The binder covers the mouth of the active site of a bacterial protein-tyrosine phosphatase, a surface made of several loops and the helices beside them. Exposed aromatic and aliphatic side chains mingle here with polar and charged ones. What follows about structures and binding is computed prediction, and none of it comes from an assay.

Target sequence: MNKSPIRILFVCLGNICRSPLGEGIFKQLIREQGLEDRFVVDSAGTAGYHTGSLPDPGSRRAAQRRGYSIDDQRARQISSKDLEEFDYVIAMDRSNRRNIERLGKGTAKLLLLREFDPELRTEESDFDVPDPWSLGDDAFEETYMIIERSCRKLLHMLIDRHGLRIDRQN

Starting binder, a helical miniprotein of 76 residues: SLSLEEKIEKAGEILKKLADEDEQAYKRLLQATLYKIEKPDNTDAQKRRGYEILINRLEDFDKEFAEKIRKSLENN

Predicted starting complex, target first:
């Protein structure tokens, strides 16, 4: 490998519902594309009150229904060091983005995940990934699907931007 | 228009009533309260004050979550 991996951090409020799914889903997508070696993927929260916790049971069930586990993840709070260490910081909503901006400037590109959602109409401006906490498995499924289709477009953009080659299997 | 502190005090009163009566409504109001504290327009001092008020209210009926918040403030 001649290039350093692209470092990506998914960020929500508590790092137990949305950003753990962002991390988990993106890891599955890069595995499908044979690009695991080209990325380092992590997640964090803008608040610290869940530090050390497993992902929410709803998020863990959503991943399990797709045949994979996120149970190795532990919640942590984002710090200004992350803005220097990661190439991309992906906020789940506009409040997350604003709180990340308050940490100061770094070298990371700060993006909103749902701006990549192909199902949003241009006249709609709600680029927030909904927080499913306490809302039941149907809410977690909706959030999962939003994150997954957004991550597919994000990955496509990163492949194009960084000139990544994809090995296709017959 | 209520101040952040007044909003959290009122939320704490309602949370106490919900704690033994409606788990889903409790969780939704707690989440909404945390979002209010974490709004980016709040200064760090306002956020800390909001958490202090919420902790004080939770001590009577949700000590576990009060301790989680307290612990997170000590690490910052």
């Amino acid at each position: 490998m001649n290039k350093s991996p692209i470092r990506i951090l998914f960020v929500c409020l508590g790092n137990i519902c949305r950003s753990p799914l962002g991390e988990g889903i993106f890891k599955q997508l890069i595995r499908e594309q044979g690009l695991e070696d080209r990325f380092v993927v992590d997640s964090a929260g803008t608040a610290g009150y869940h530090t050390g916790s497993l992902p929410d049971p709803g998020s863990r069930r959503a991943a399990q229904r797709r045949g994979y586990s996120i149970d190795d993840q532990r919640a942590r709070q984002i710090s200004s060091k992350d803005l220097e260490e990661f190439d991309y910081v992906i906020a789940m909503d506009r409040s997350n983005r604003r709180n990340i901006e308050r940490l100061g400037k770094g070298t990371a590109k700060l993006l909103l995940l749902r701006e990549f959602d192909p199902e949003l109409r241009t006249e709609e401006s709600d680029f927030d990934v909904p927080d499913p906490w306490s809302l039941g498995d149907d809410a977690f499924e909706e959030t999962y699907m939003i994150i997954e289709r957004s991550c597919r477009k994000l990955l496509h953009m990163l492949i194009d931007r960084h000139g990544l080659r994809i090995d296709r299997q017959n | 228009s209520l101040s952040l502190e007044e909003k959290i005090e009122k939320a704490g009163e309602i949370l106490k009533k919900l704690a033994d009566e409606d788990e889903q409504a409790y969780k939704r109001l707690l989440q909404a309260t945390l979002y209010k504290i974490e709004k980016p327009d709040n200064t760090d001092a306002q956020k800390r004050r909001g958490y202090e008020i919420l902790i004080n209210r939770l001590e009577d009926f949700d000590k576990e979550f009060a301790e989680k918040i307290r612990k997170s403030l000590e690490n910052n």

Helix 2 of the binder runs from the target's D131–L135 loop, past L13 and R18, to N99. The next loop and helix 3 meet the target's R98, N99 and R102, while helix 4 lies beside its G48, Y49 and H50. Each variant carries edits to the binder and is compared with the template, the best design up to that point.

## Variant 1: Y51F, K68E

Y51F with K68E is predicted to weaken binding greatly. In the template, Y51 of helix 3 rests against the target's Y49, and K68 of helix 4 grazes Y49, H50 and S53. The edits remove a hydroxyl and reverse a charge near the same target ring. The variant cannot be placed reliably, so the cause stays unclear, and the starting design remains the template.

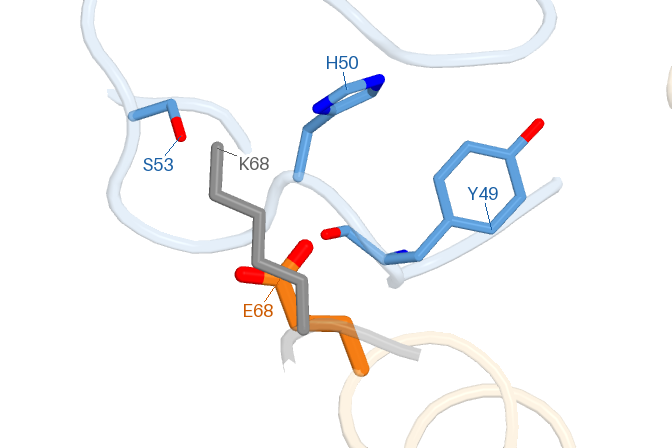
K68E beside the target's Y49, H50 and S53, with the old side chain in gray, the new one in orange and target residues in blue. Only one of the repeated predictions is pictured each time, with dashes for its possible hydrogen bonds; the text goes by what most predictions agree on, which may be fewer bonds.

## Variant 2: Y35H, K68L, I69F

Predicted binding is reduced by Y35H, K68L and I69F, and the template stands. Y35, on helix 2, lies against the target's L13 and hydrogen-bonds to R18 and D131. Histidine is shorter and may not span those partners. The other edits put new hydrophobic groups on helix 4, at the fringe of target Y49. Without a dependable model of the complex, this reading is tentative.

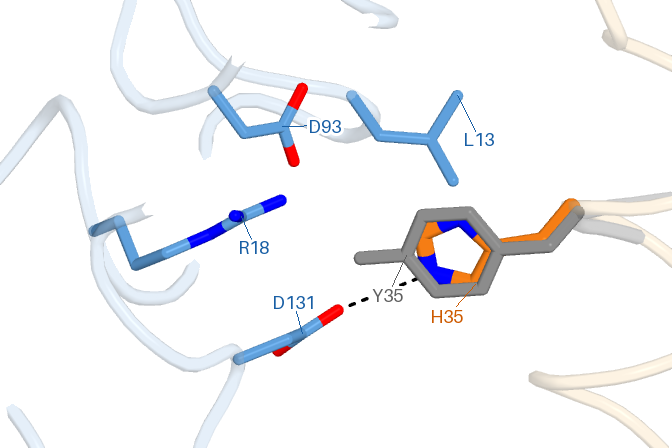
Y35H among the target's L13, R18, D93 and D131.

## Variant 3: K10I, Q31N, K47R

Together, K10I, Q31N and K47R are predicted to be beneficial, and all enter the template. On helix 2, N31 keeps the glutamine's hydrogen bond to target D131 and its contact with W133. On helix 3, R47 bonds to target N99 as the lysine did, still near the like charge of R102. Position 10, on helix 1, has no lasting contact either way. The shorter amide may have less flexibility to lose on binding, but the unchanged contacts do not explain the gain.

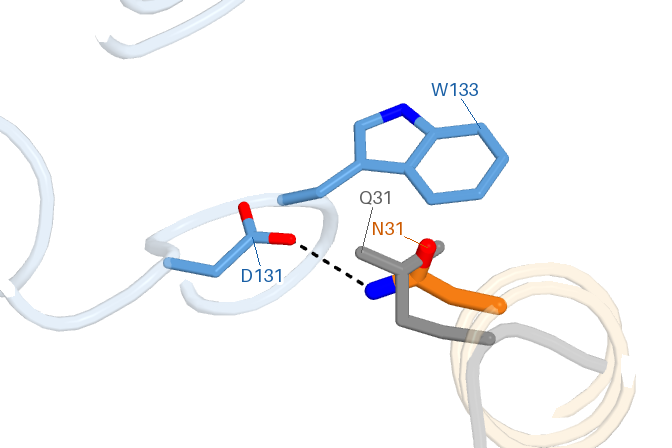
Q31N next to the target's D131 and W133.

## Variant 4: R28H, P40D, R47Y

R28H, P40D and R47Y are predicted to be strongly deleterious and are discarded. The template's R28 leans on target L135, and R47 bonds to N99. P40, in the loop after helix 2, sits against the target's S95 and R98 and makes a backbone hydrogen bond to R102. Aspartate might seem suited to those arginines, but it gives up the ring that restrains the loop. No reliable binding mode emerges to test that idea.

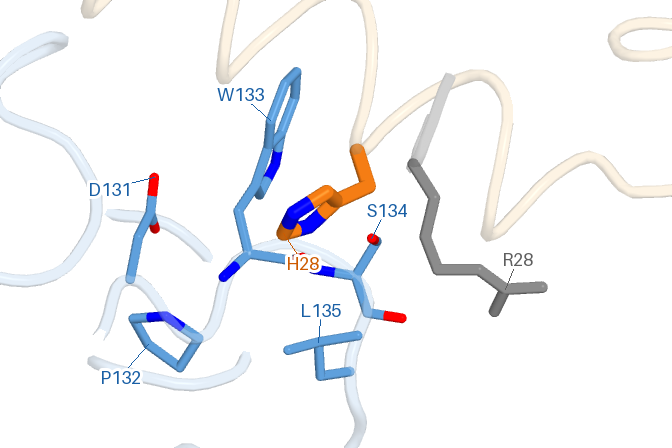
R28H near the target's D131–L135 loop, with the variant laid onto the earlier design's pose.

## Variant 5: D20K, E38L, S72D

The combination of D20K, E38L and S72D is predicted to strengthen binding and becomes the template. On helix 4, S72 only touched target G48, whereas D72 hydrogen-bonds to its backbone and also meets Y49. A carboxylate is a good acceptor for an exposed backbone NH. Nearby, the binder's K68 settles against target Y49 and its N76 bonds to Q77.

At the end of helix 2, L38 retains the backbone bond to target N99 but loses the glutamate's contacts with L13 and A47. Removing a charge from that nonpolar setting may still help. Position 20, on helix 1, stays clear of the target.

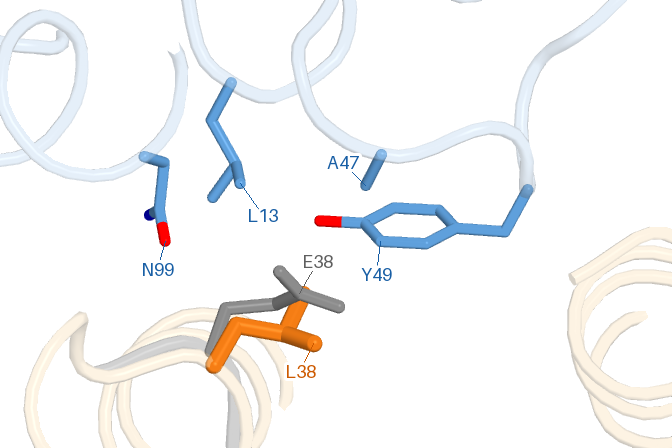
E38L with the target's L13, A47, Y49 and N99.

## Variant 6: N31H, D72S

With N31H and D72S, predicted binding is sharply reduced, so neither is kept. H31 preserves the asparagine's contacts with target D131 and W133. The return to serine at 72, however, removes the bond to the G48 backbone and the contact with Y49, and the binder's K68 also leaves Y49. This suggests that aspartate secures helix 4, although a cost from histidine cannot be excluded.

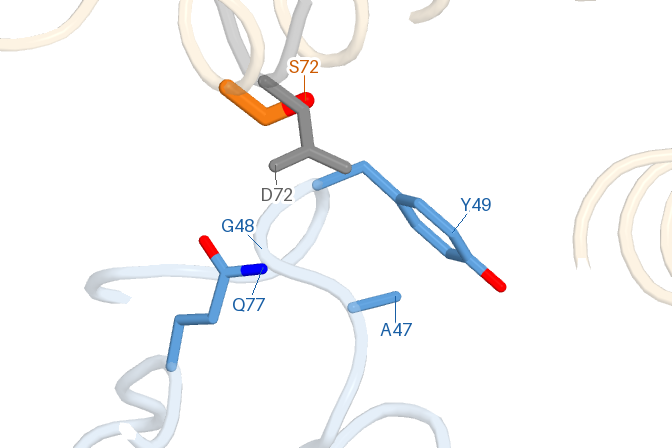
D72S beside the target's A47, G48, Y49 and Q77.

## Variant 7: N31Y, L34I, D72E

A variant bearing N31Y, L34I and D72E is predicted to weaken binding severely and is set aside. Tyrosine brings a large ring to the place where N31 meets target D131 and W133. Isoleucine moves the branch of L34, a helix 2 residue touching target Y49, closer to the main chain. Glutamate keeps the charge of D72 but may overshoot the G48 backbone. The complex is too uncertain to show which matters.

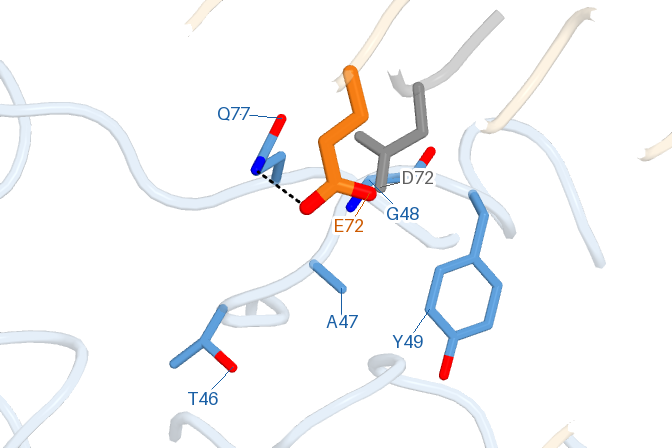
D72E near the target's T46–Y49 stretch and Q77.

## Variant 8: N31W, D44Y

N31W paired with D44Y is predicted to be highly deleterious, leaving the template as it is. Tryptophan may crowd the target's D131 and W133, where asparagine fits, and tyrosine cannot reproduce the salt bridge from D44, on helix 3, to target R102. Either could contribute, and the variant has no trustworthy placement.

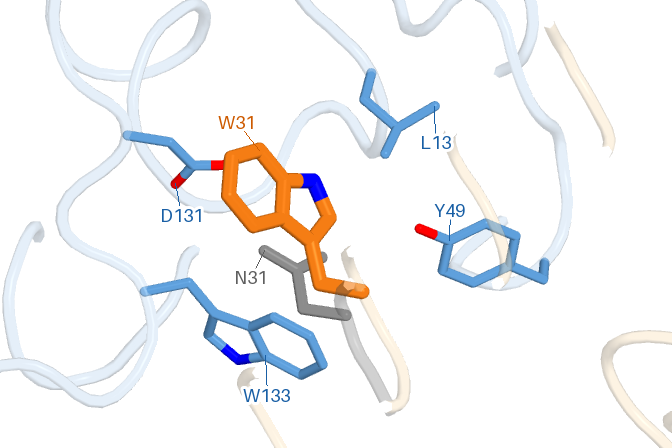
N31W with the target's L13, Y49, D131 and W133.

## Variant 9: K27E, L38Y, R47D

Predicted binding is greatly reduced by K27E, L38Y and R47D, which are dropped. The template's K27, on helix 2, touches target S134, while L38 and R47 both bond to N99. Aspartate at 47 would relieve the like-charge pairing with target R102, but it is short and cannot donate a hydrogen bond as arginine can. With no dependable complex, the ring at 38 cannot be judged apart from the charge reversals.

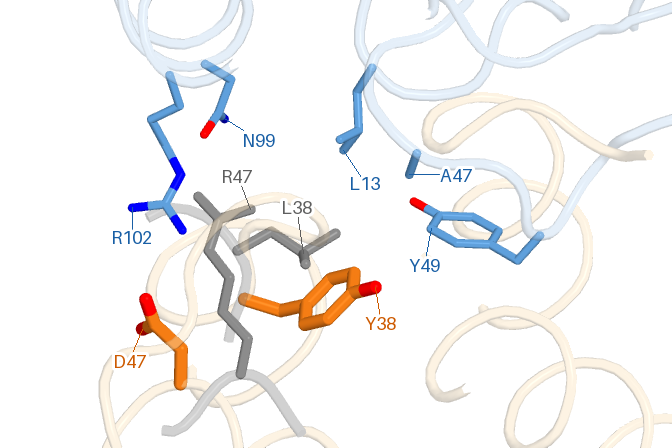
L38Y and R47D near the target's L13, A47, Y49, N99 and R102, with the variant laid onto the earlier design's pose.

## Variant 10: L15M, R28I

L15M and R28I are predicted to strengthen binding, and both are carried forward. I28, on helix 2, contacts target L135 just as the arginine did, and neighboring K27 gains contact with W133. A compact hydrocarbon is a natural partner for leucine, which may account for the benefit. Position 15 has no persistent target contact, though methionine could act through the packing of helix 1.

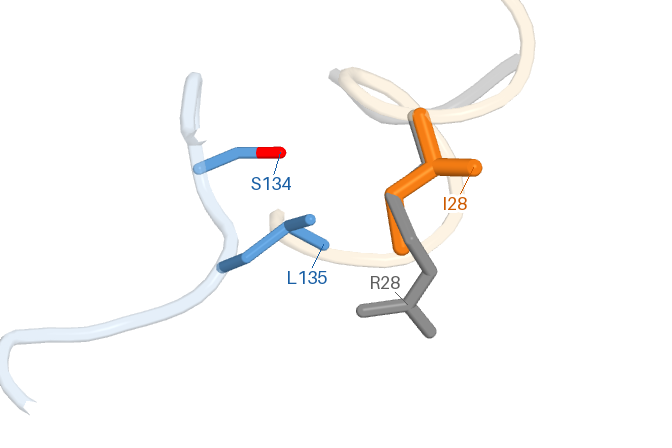
R28I beside the target's S134 and L135.

## Variant 11: L34I, P40N, N42Y

The edits L34I, P40N and N42Y are predicted to weaken binding substantially and are not adopted. I34 only brushes the target's Y49 and L13. In the loop, N40 still touches target R98 but loses N99, and the backbone bonds from positions 40 and 42 to R102 both disappear.

The disturbance spreads: the binder's Y35 trades its bond to D131 for one to D93 and a contact with S95, L38 loses its bond to N99, and F65 parts from H50. Backbone bonds depend on loop shape, so side-chain edits can plausibly break them.

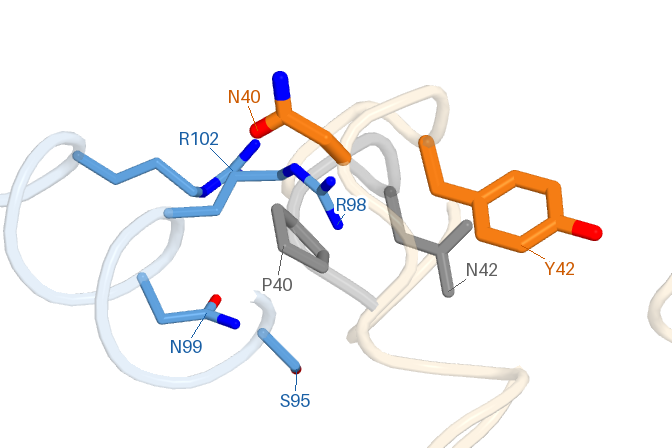
P40N and N42Y facing the target's S95, R98, N99 and R102.

## Variant 12: L38M, R47G, Y51V

Combining L38M, R47G and Y51V is predicted to be very deleterious, and the template is retained. Methionine could in principle keep the backbone bond of L38 to target N99, but glycine removes the side chain with which R47 reaches that residue. Y51 only skims the target's A47 and Y49 in this template. Glycine and valine both favor helices less than the residues they replace, so helix 3 may suffer, though no reliable complex confirms it.

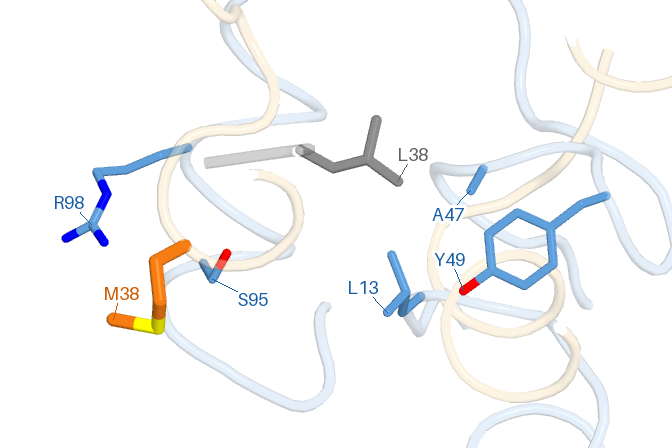
L38M near the target's L13, A47, Y49, S95 and R98, with the variant laid onto the earlier design's pose.

## Variant 13: Q24R, L38W, A45E

Predicted binding is improved by Q24R, L38W and A45E, which make the new template. W38 keeps the backbone bond to target N99 and lays its indole against L13, T46 and A47, apparently filling space that leucine left open. Early in helix 2, R24 preserves the glutamine's bond to the target's S134 backbone and adds contact with L135. Position 45, on helix 3, remains off the interface.

The binder's I69 now meets Y49, while K27 loses contact with W133 and R47 no longer rests against R102. The added nonpolar contact is a plausible source of the gain, but no edit is tested alone.

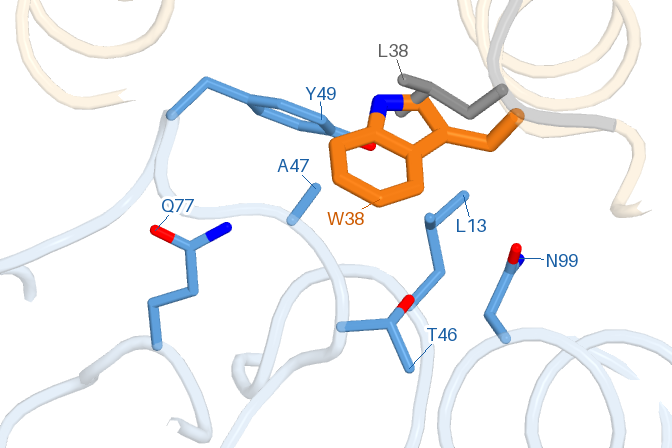
L38W among the target's L13, T46, A47, Y49, Q77 and N99.

## Variant 14: K27T, L34W

K27T with L34W is predicted to weaken binding markedly and is discarded. The binder adopts a different pose. Position 27 leaves target S134 for G104, and position 34 leaves Y49 to bond with the G106 backbone. Tryptophan may be too bulky for the space beside Y49, and the new contacts apparently do not make up for the old ones.

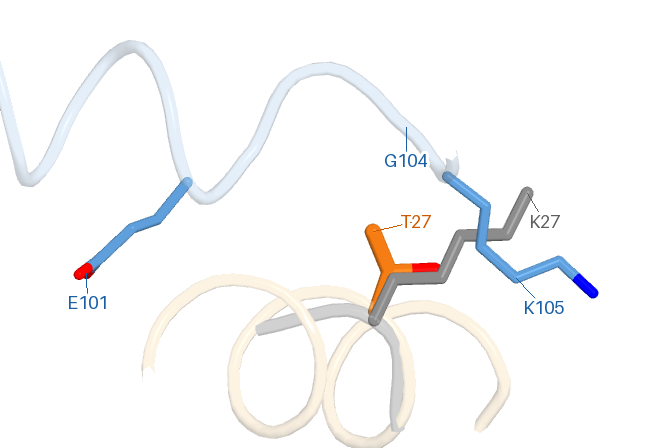
K27T near the target's E101, G104 and K105, with the old binder laid onto the new pose.

## Variant 15: K27D, D41E, Y51R

K27D, D41E and Y51R together are predicted to be strongly deleterious, so the template holds. Aspartate shortens the side chain that touches target S134 and reverses its charge. Glutamate lengthens a loop residue that is only just in reach of R98, and arginine puts a charge at the edge of A47 and Y49. The binding mode is unresolved, and the modest original contacts do not explain so large a loss.

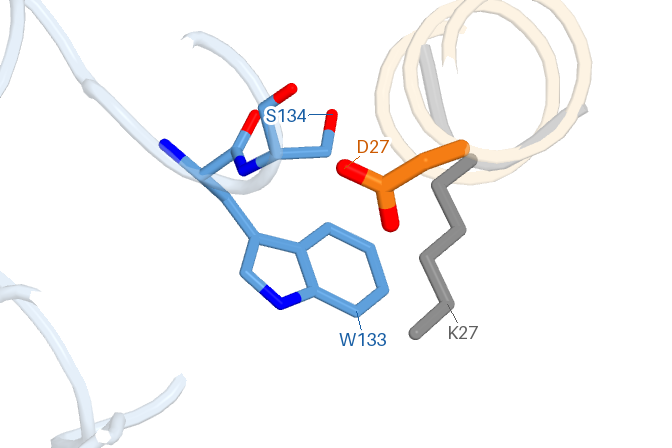
K27D beside the target's W133 and S134, with the variant laid onto the earlier design's pose.

## Variant 16: K68Y, D72M

For K68Y and D72M, predicted binding is much reduced, and neither is retained. In the template both positions touch target Y49, and D72 bonds to the backbone of G48 and Y49. Methionine is a poor substitute for that acceptor. No credible complex is obtained, but the outcome fits the earlier losses in variants that replace D72.

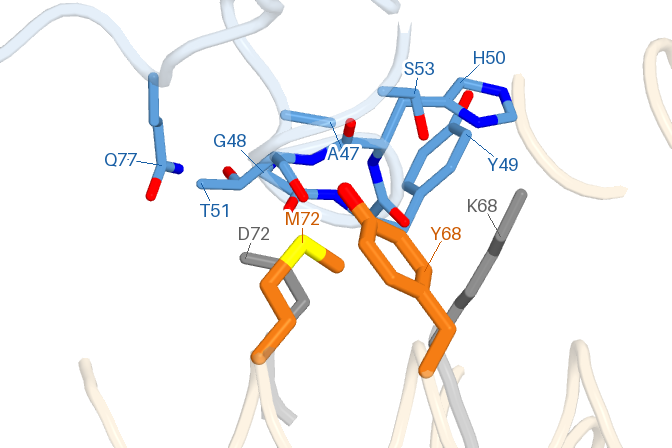
D72M and K68Y by the target's A47–T51 stretch, S53 and Q77, with the variant laid onto the earlier design's pose.

## Variant 17: N31M, D41E, K68Y

N31M, D41E and K68Y are predicted to weaken binding greatly, and the template is unchanged. E41 forms a salt bridge with target R98, and Y68 touches H50 as well as Y49. However, M31 lies against D131 and W133 without the asparagine's hydrogen bond, and the binder's P40 loses contact with S95 and N99. Leaving the D131 carboxylate covered by a nonpolar group may cost more than the new peripheral contacts return.

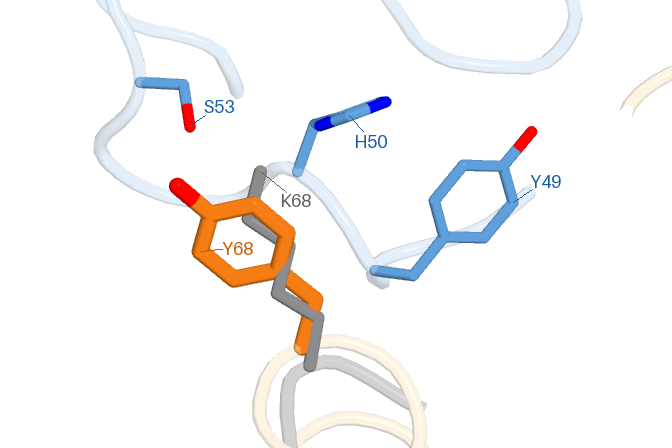
K68Y next to the target's Y49, H50 and S53.

## The final design and its target

Variant 13 is the best design overall, with a confidently modelled interface and predicted binding much improved over the start. It carries K10I, L15M, D20K, Q24R, R28I, Q31N, E38W, A45E, K47R and S72D.

Final binder: SLSLEEKIEIAGEIMKKLAKEDERAYKILLNATLYKIWKPDNTDEQRRRGYEILINRLEDFDKEFAEKIRKDLENN

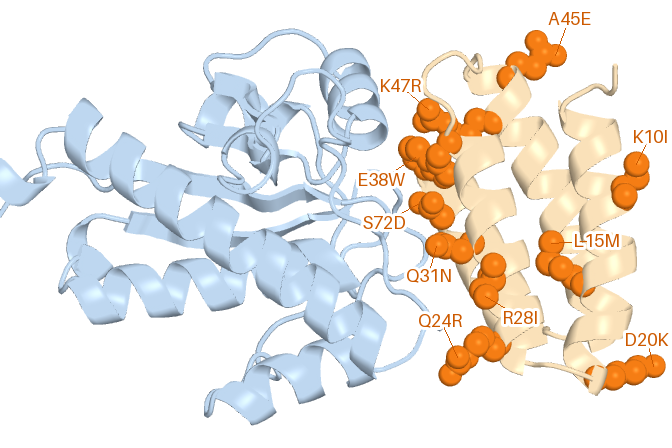
The whole final complex, with the target in pale blue, the binder in pale orange and side chains that differ from the start as orange spheres.

Because edits always arrive in groups, the preferences at single positions are inferences. Along helix 2, the predictions favor a small amide at 31 for target D131 and W133, leucine at 34 against Y49, and tyrosine at 35 to bridge R18 and D131. Tryptophan suits position 38, over L13, T46 and A47. Isoleucine at 28 and arginine at 24 cover target L135, with K27 beside S134.

At the target's N99 and R102, the favored arrangement is a binder loop containing P40 and N42, an aspartate at 44 and a long hydrogen-bond donor at 47, despite the nearby like charge. On helix 4, aspartate at 72 serves as a short acceptor for the G48–Y49 backbone, while F65, K68 and I69 gather around target Y49.

The predictions disfavor variants that put bulky or nonpolar residues at 31, reshape the 40–42 loop, remove the basic residue at 27 or 47, or replace L34, Y51, K68 or D72. Added contacts appear most useful on this surface when the existing hydrogen bonds stay in place.